The target was the SseB protein N-terminal domain-containing protein from Myxococcus, possibly just one domain of it.

Target sequence: MSGDAPKKEAAETIVDRLKRVESVLPPEGQAYHVLEAQNDAGERAGLWMTGPKGGIPVFQSREAATEALRFVPSPQALGYDAAAVRWAVHSLSSDEFRNLFLNPGLTLFVVHSMNDSGIEAQPL

Starting sequence of the 89-residue minibinder: MSEEKIDKLIEEFFEYLKENGMTREEANAENYAIRFLVKGMKELGLETAVEIYAELIGGAEEEFGSPKIVTKKEFRKYLKKVLKEILLR

Backbone model:
Amino acid sequence: MSGDAPKKEAAETIVDRLKRVESVLPPEGQAYHVLEAQNDAGERAGLWMTGPKGGIPVFQSREAATEALRFVPSPQALGYDAAAVRWAVHSLSSDEFRNLFLNPGLTLFVVHSMNDSGIEAQPL
Amino acid sequence: MSEEKIDKLIEEFFEYLKENGMTREEANAENYAIRFLVKGMKELGLETAVEIYAELIGGAEEEFGSPKIVTKKEFRKYLKKVLKEILLR
């Protein structure tokens, strides 16, 4: 389920997001990483792991994202399309990051820790 | 700006969609519009890209109704109309 329905209390407009998108990009040579659904053949499904309030977890390293796979429910358990078989780590290009960040119905959360006790994250 | 350049922009946009994982035949028109904004910022400049985006969003309900689910073919036609209105005025 990528992207939740818009909420009345939406935090930012597209104009607000445009004003700061360049300042929240990862430093040159780095990327944020996300959990993206794949189909049975291992092809990208174009569906990002998204929480019920439109929060998309992003990770500062592939290692952190890979470890998070151990704690997240399967795409099917979260109600995604049957073609979405598993999560895989995907490193976002700058354009992909902009596409996600500029969507006002979504909030990207940088995950600092994820374990059995909970999740430590902050919004971008 | 010319109509040939607009046709080229549109072709490049749909290649961009494929390269960026948007493979579904139908989507909400606003999803196409956001993706055009991102590509257009680099090629047309921020002010022009935002103007096109605002027109795409503002006219989508009248063009497609509600819900605004459209095919790539339908969005291509709409995008060309908007680009001609803004870039050839």

The site on the target comprised helical residues from K7 to L18 and from D95 to L102, with nearby loop residues including R44 to W48, D81, N103 and P104. All structures and binding effects described here were predicted by computation, not measured. Each mutant was built on the best binder so far, called the reference, and compared with it.

## Mutant 1: I34->E and L37->S

I34 and L37 sat in helix 2 of the starting binder, which could not be placed reliably on the target. Their joint mutation was worth a look, because it impaired predicted binding. The mutant had no dependable pose either, so contacts could not explain the cost of making two hydrophobic side chains polar.

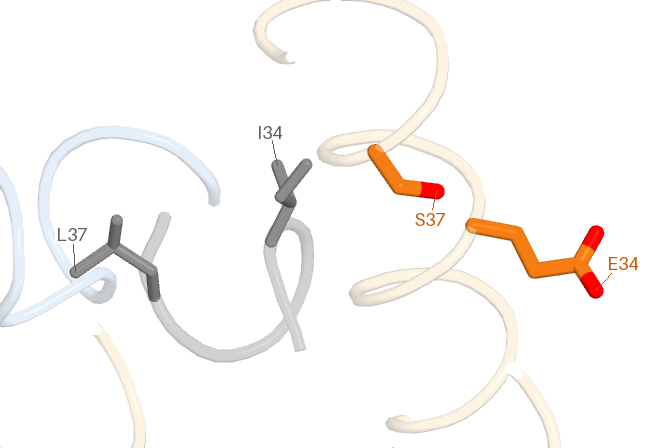
I34->E and L37->S, with the old binder laid onto the new pose, old side chains gray and new ones orange; target residues, blue in close-ups, were too distant to draw. In every panel, a dashed line is a polar contact in that particular model; a bond that most other predictions lack is treated as absent in the text.

## Mutant 2: V38->I

V38, also in helix 2, had no assignable contacts. V38->I was predicted to be unfavorable for binding. Isoleucine adds just one carbon, but with the pose still uncertain, crowding was only a guess.

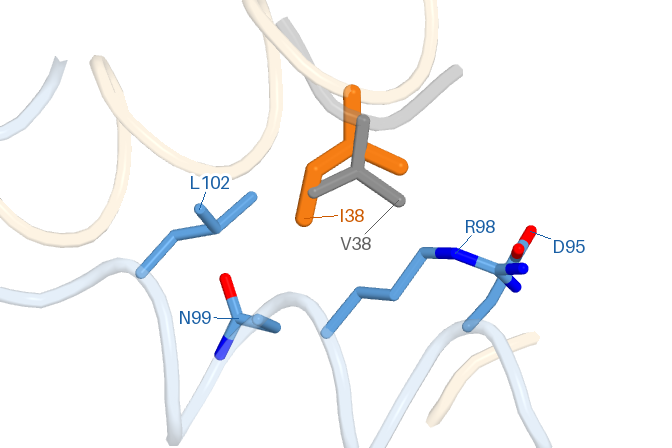
V38->I with target D95, R98, N99 and L102.

## Mutant 3: Y16->R and V38->L

Neither Y16 in helix 1 nor V38 in helix 2 had known partners. Compared with the reference, Y16->R with V38->L produced looser predicted binding. No trustworthy pose emerged, and neither mutation could be blamed alone. The starting design remained the reference.

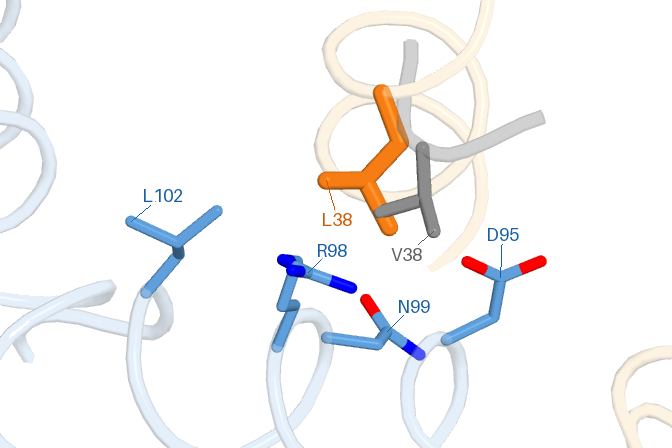
V38->L with target D95, R98, N99 and L102.

## Mutant 4: R35->Y and I69->N

R35 lay in helix 2 and I69 in a loop, both without defined contacts. After R35->Y and I69->N, the binder showed a large gain in predicted affinity and became the reference.

The complex now had a credible pose, in which Y35 rested against target N99 and N69 made no lasting target contact. An aromatic ring may have suited that surface better than a flexible, charged arginine, but the loop mutation could also have contributed indirectly.

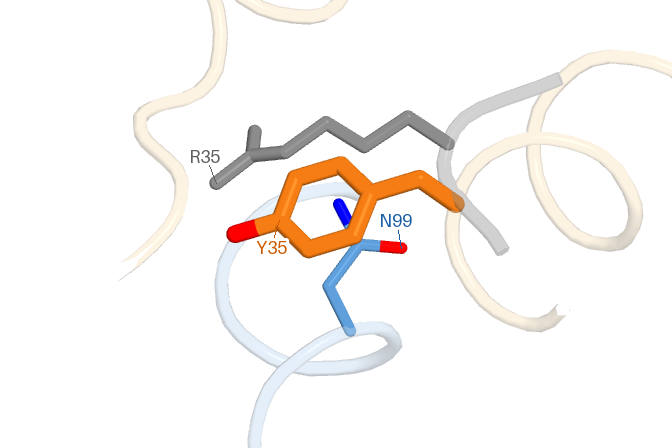
R35->Y with target N99.

## Mutant 5: G58->A

G58 in helix 3 only grazed target K7. G58->A was instructive because it hardly moved predicted binding, and it was not kept. Alanine packed against target P6 and K7, while binder E55 lost its packing with K7, suggesting an even trade.

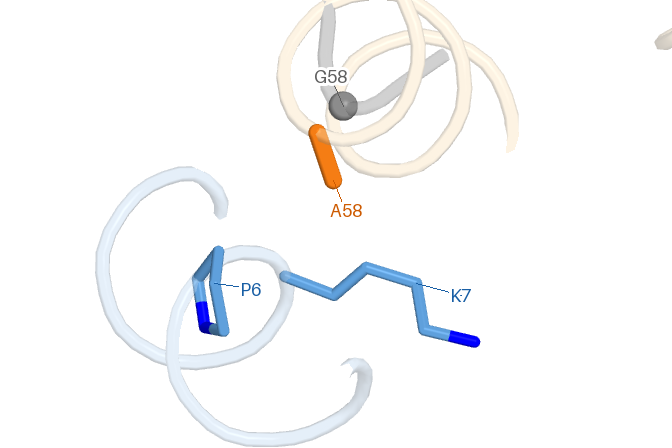
G58->A with target P6 and K7.

## Mutant 6: Y53->L

Y53 in helix 3 lay against target I14. Y53->L was computed to be strongly unfavorable for binding.

Leucine still reached target I14, and binder I34, I57 and E61 gained contacts. However, binder E26 lost its hydrogen bond to target N103, and L37 and V50 parted from target I14 and A11, respectively. The larger ring may have set the spacing for the surrounding interface.

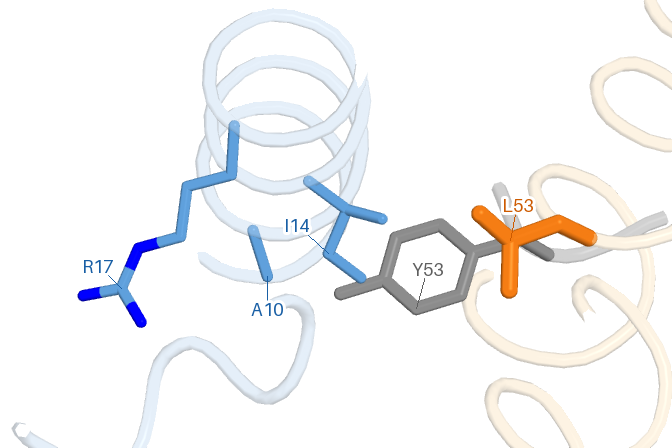
Y53->L with target A10, I14 and R17.

## Mutant 7: N20->F

N20 in helix 1 contacted target E96. Relative to the reference, N20->F produced looser modelled binding. Phenylalanine touched target D95 and E96, and binder I34 reached target N103, but binder E26 lost its hydrogen bond to N103 and L37 left target L18. A nonpolar ring was probably a poor neighbor for two carboxylates, which favor water or polar partners.

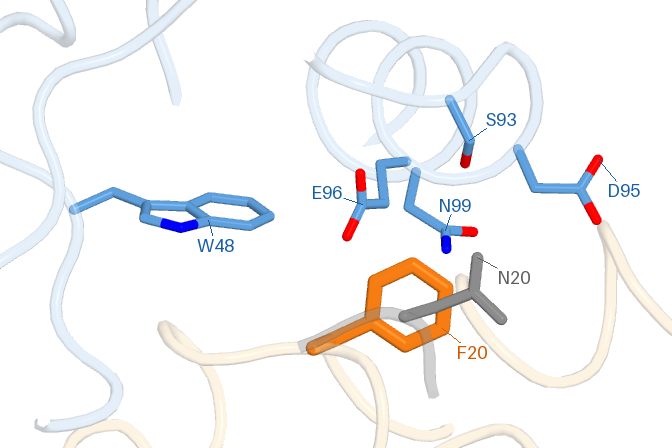
N20->F with target W48, S93, D95, E96 and N99.

## Mutant 8: M41->Q and P67->R

M41 in helix 2 leaned on target L18, while loop residue P67 had no stable target partner. After M41->Q and P67->R, predicted affinity was about level with the reference, which stayed. Q41 only brushed target L18, and R67 made no persistent contact. The mutations could both have been harmless, or could have offset each other.

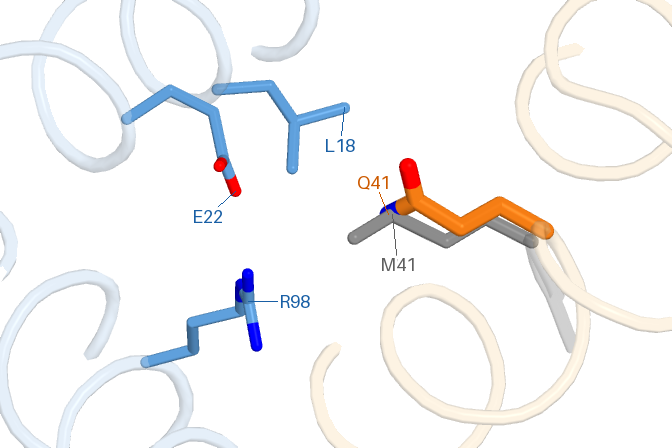
M41->Q with target L18, E22 and R98.

## Mutant 9: R24->F and Y35->Q

Loop residue R24 formed a salt bridge with target D81, and Y35 in helix 2 touched target N99. R24->F with Y35->Q deserved a look, because it left predicted binding about the same. Neither was kept.

F24 found target L106, Q35 still met target N99, and binder E26 lost its hydrogen bond to target N103. New hydrophobic packing may have compensated for the lost polar contacts. In this pairing at least, position 35 did not need a ring.

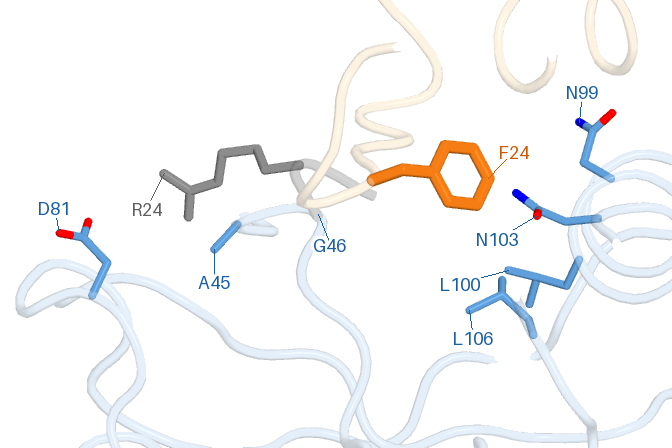
R24->F with surrounding target residues including G46, D81, N103 and L106.

## Mutant 10: P67->R

P67, the loop residue without a stable target partner, was now mutated alone. P67->R was predicted to be favorable for binding, and this mutant became the reference.

Arginine also made no lasting contact, and binder E26 lost its hydrogen bond to target N103, so the contacts did not explain the gain. The result did suggest that M41->Q had cancelled a benefit in mutant 8.

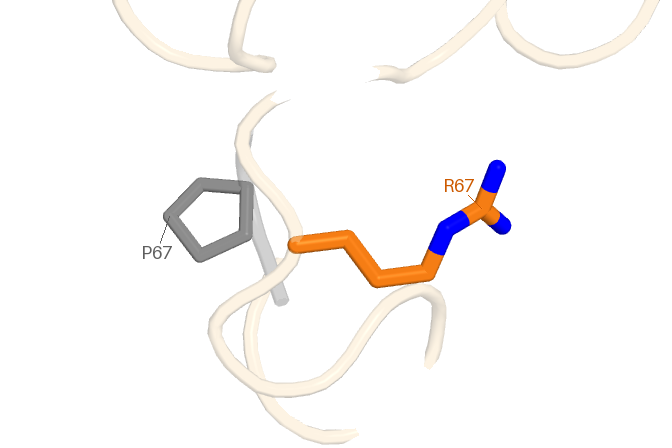
P67->R, with no target residue near enough to draw.

## Mutant 11: A54->L

A54 in helix 3 nestled against target K7 and A11. A54->L produced predicted binding roughly equivalent to the reference and was not adopted. Leucine contacted target A10 and A11, but binder V50, E55 and I57 lost their packing with target V15, K7 and A10, respectively. The extra bulk seemed to fit at its neighbors' expense.

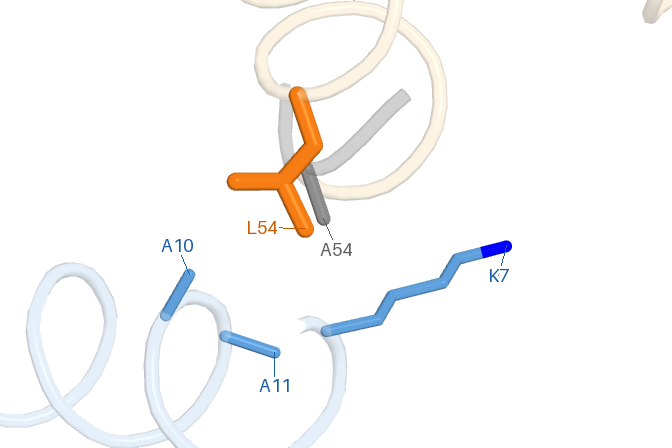
A54->L with target K7, A10 and A11.

## Mutant 12: V50->M

V50 in helix 3 fitted among target A11, I14 and V15. After V50->M, the binder showed a large loss in predicted affinity.

Methionine reached target L18 instead. Binder A54 and E55 lost their packing with target K7, as did E30 with target P104. Compact valine probably matched this patch, whereas a longer chain, though also hydrophobic, shifted the binder.

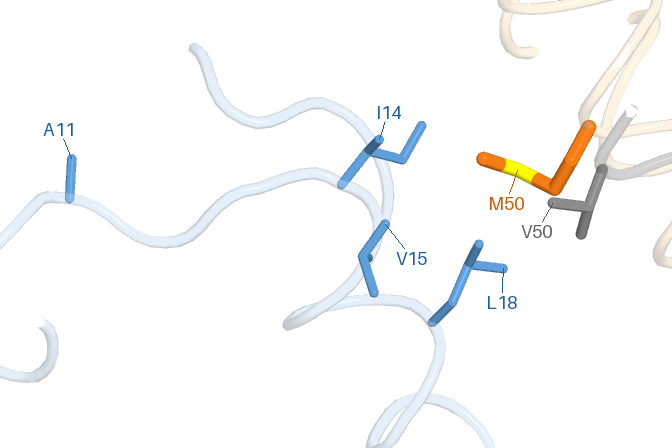
V50->M with target A11, I14, V15 and L18.

## Mutant 13: G21->N and V38->H

Loop residue G21 skimmed target R44, G46, W48 and E96, while V38 in helix 2 sat against target D95, R98 and N99. G21->N with V38->H merited attention because it sharply impaired predicted binding.

N21 retained only a light touch on target R44. H38 packed against target D95 and R98 and hydrogen-bonded to N99. Binder T23 and E25 gained loop contacts, but Y16 lost its hydrogen bond to target D95, and N20 and E30 lost packing. Either larger residue may have crowded the interface, and the new hydrogen bond evidently did not compensate.

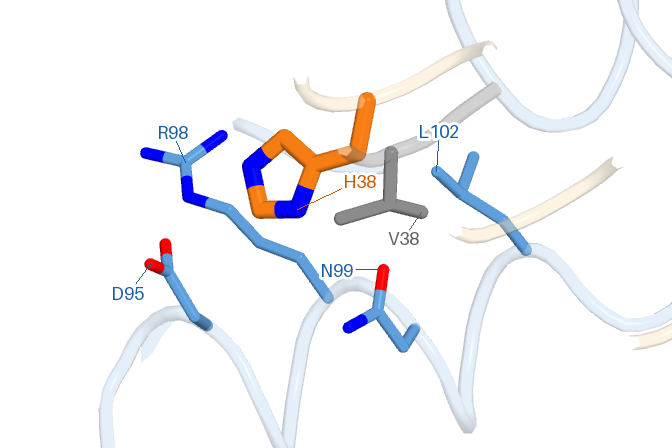
V38->H with target D95, R98, N99 and L102.

## Mutant 14: A54->M

A54 in helix 3 still touched target K7 and A11 in the reference. A54->M was essentially neutral for predicted binding and was not retained. Methionine only grazed target I14, while binder V50 lost contact with target A11 and I14, and E55 its packing with target K7. As with leucine, the position appeared to tolerate size without rewarding it.

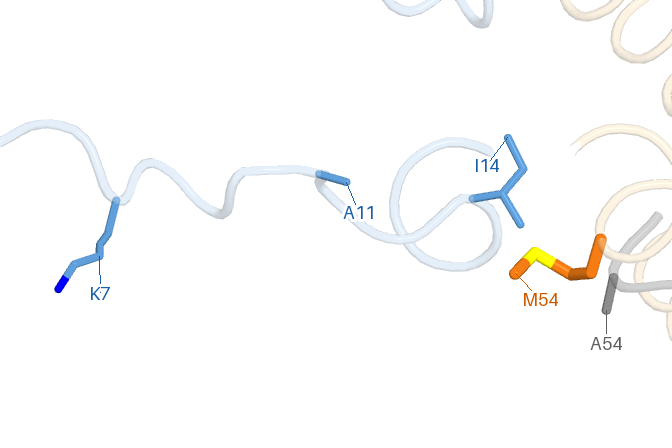
A54->M with target K7, A11 and I14.

## Mutant 15: E19->K

E19 in helix 1 made glancing contact with target R44 and E96. Compared with the reference, E19->K produced about equivalent computed binding and was set aside. Lysine touched the same residues just as lightly, probably too loosely for the charge reversal to matter.

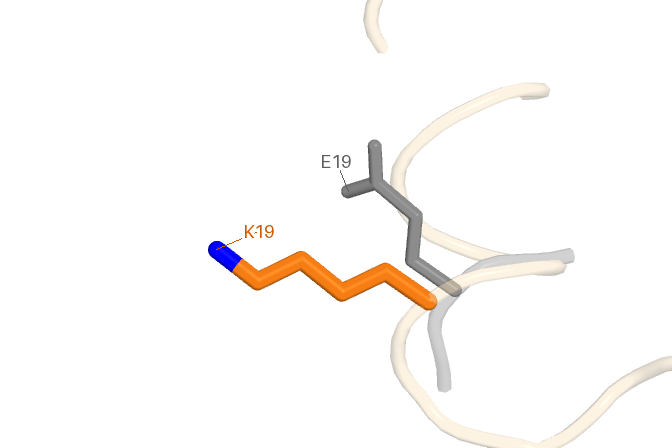
E19->K, with no target residue within drawing distance.

## Mutant 16: Y16->R and M41->E

Y16 in helix 1 packed against target D95 and hydrogen-bonded to it, and M41 in helix 2 contacted target L18. After Y16->R and M41->E, predicted affinity fell far below that of the reference.

R16 scarcely reached target D95, and E41 formed a salt bridge with target R98. Binder N20 and L37 lost their contacts with target E96 and L18, respectively. Complementary charges apparently could not replace the lost packing and hydrogen bond. Both mutants containing Y16->R fared poorly, but neither isolated it.

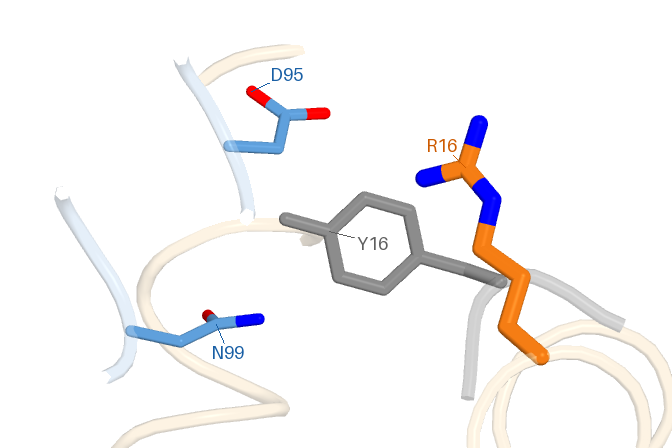
Y16->R with target D95 and N99.

## Mutant 17: N28->P

N28 lay in a loop and had no consistent target contact. N28->P was worth examining because it improved predicted binding, making this mutant the reference.

Proline made no stable contact either, but binder R24 regained its salt bridge with target D81. Because proline restricts the backbone, it may have steadied the loop leading into helix 2 and helped to position R24.

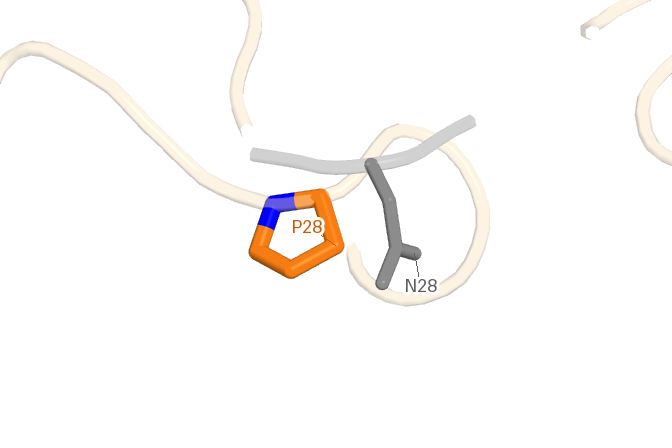
N28->P, with no target residue close enough to show.

## Mutant 18: G58->A

In the updated reference, G58 in helix 3 still only brushed target K7. G58->A was again predicted to be about neutral for binding and was not kept. Alanine met target P6 and K7 as binder E55 lost its packing with K7, apparently the same trade as before.

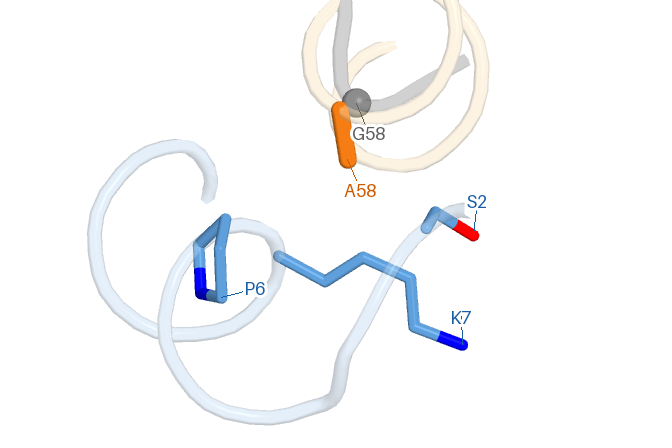
G58->A with target S2, P6 and K7.

## What the target favored

The best design was mutant 17, carrying N28->P, R35->Y, P67->R and I69->N. Its predicted binding was far better than that of the starting design, and its interface was modelled with confidence.

Final sequence: MSEEKIDKLIEEFFEYLKENGMTREEAPAENYAIYFLVKGMKELGLETAVEIYAELIGGAEEEFGSRKNVTKKEFRKYLKKVLKEILLR

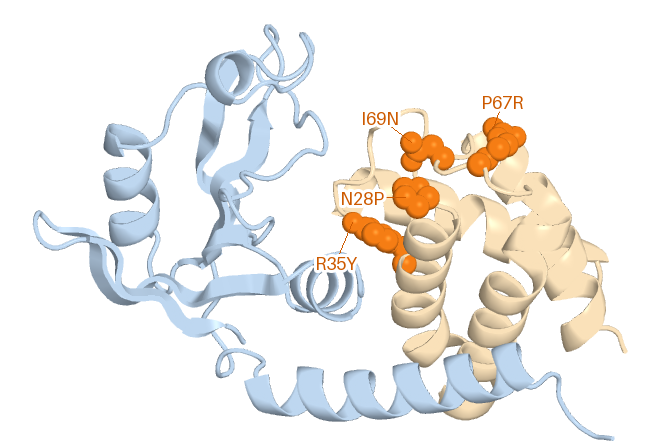
The final complex, with the target pale blue, the binder pale orange and side chains that differ from the start as orange spheres.

The predictions favored well-fitted hydrophobic side chains against the target helix bearing A10, A11, I14, V15 and L18. Binder L37, M41, V50, Y53 and I57 covered this face. The clearest preferences were for compact valine over methionine at 50 and aromatic tyrosine over leucine at 53. Paired mutations also argued for keeping 41 nonpolar.

Around target D95 to N103, the favored design combined packing with polar contacts. Binder I34, Y35 and the small V38 supplied packing, and polar N20 lay against target E96. Y16 hydrogen-bonded to target D95 and N99, and N31 to target N103. Binder T23 hydrogen-bonded to the target backbone at R44 and G46, while R24, K42 and E55 formed salt bridges with target D81, D95 and K7, respectively.

Away from direct contact, the predictions favored proline at binder position 28 and arginine at 67, with asparagine at 69 supported only together with Y35. They gave no reward for added bulk at 54 or 58, or for reversing the charge at 19. They disfavored phenylalanine at 20, enlarging 21 and 38 together, and replacing Y16 and M41 together with charged residues. New contacts often came at the cost of existing ones, so the predictions favored changes that preserved the fit across the site.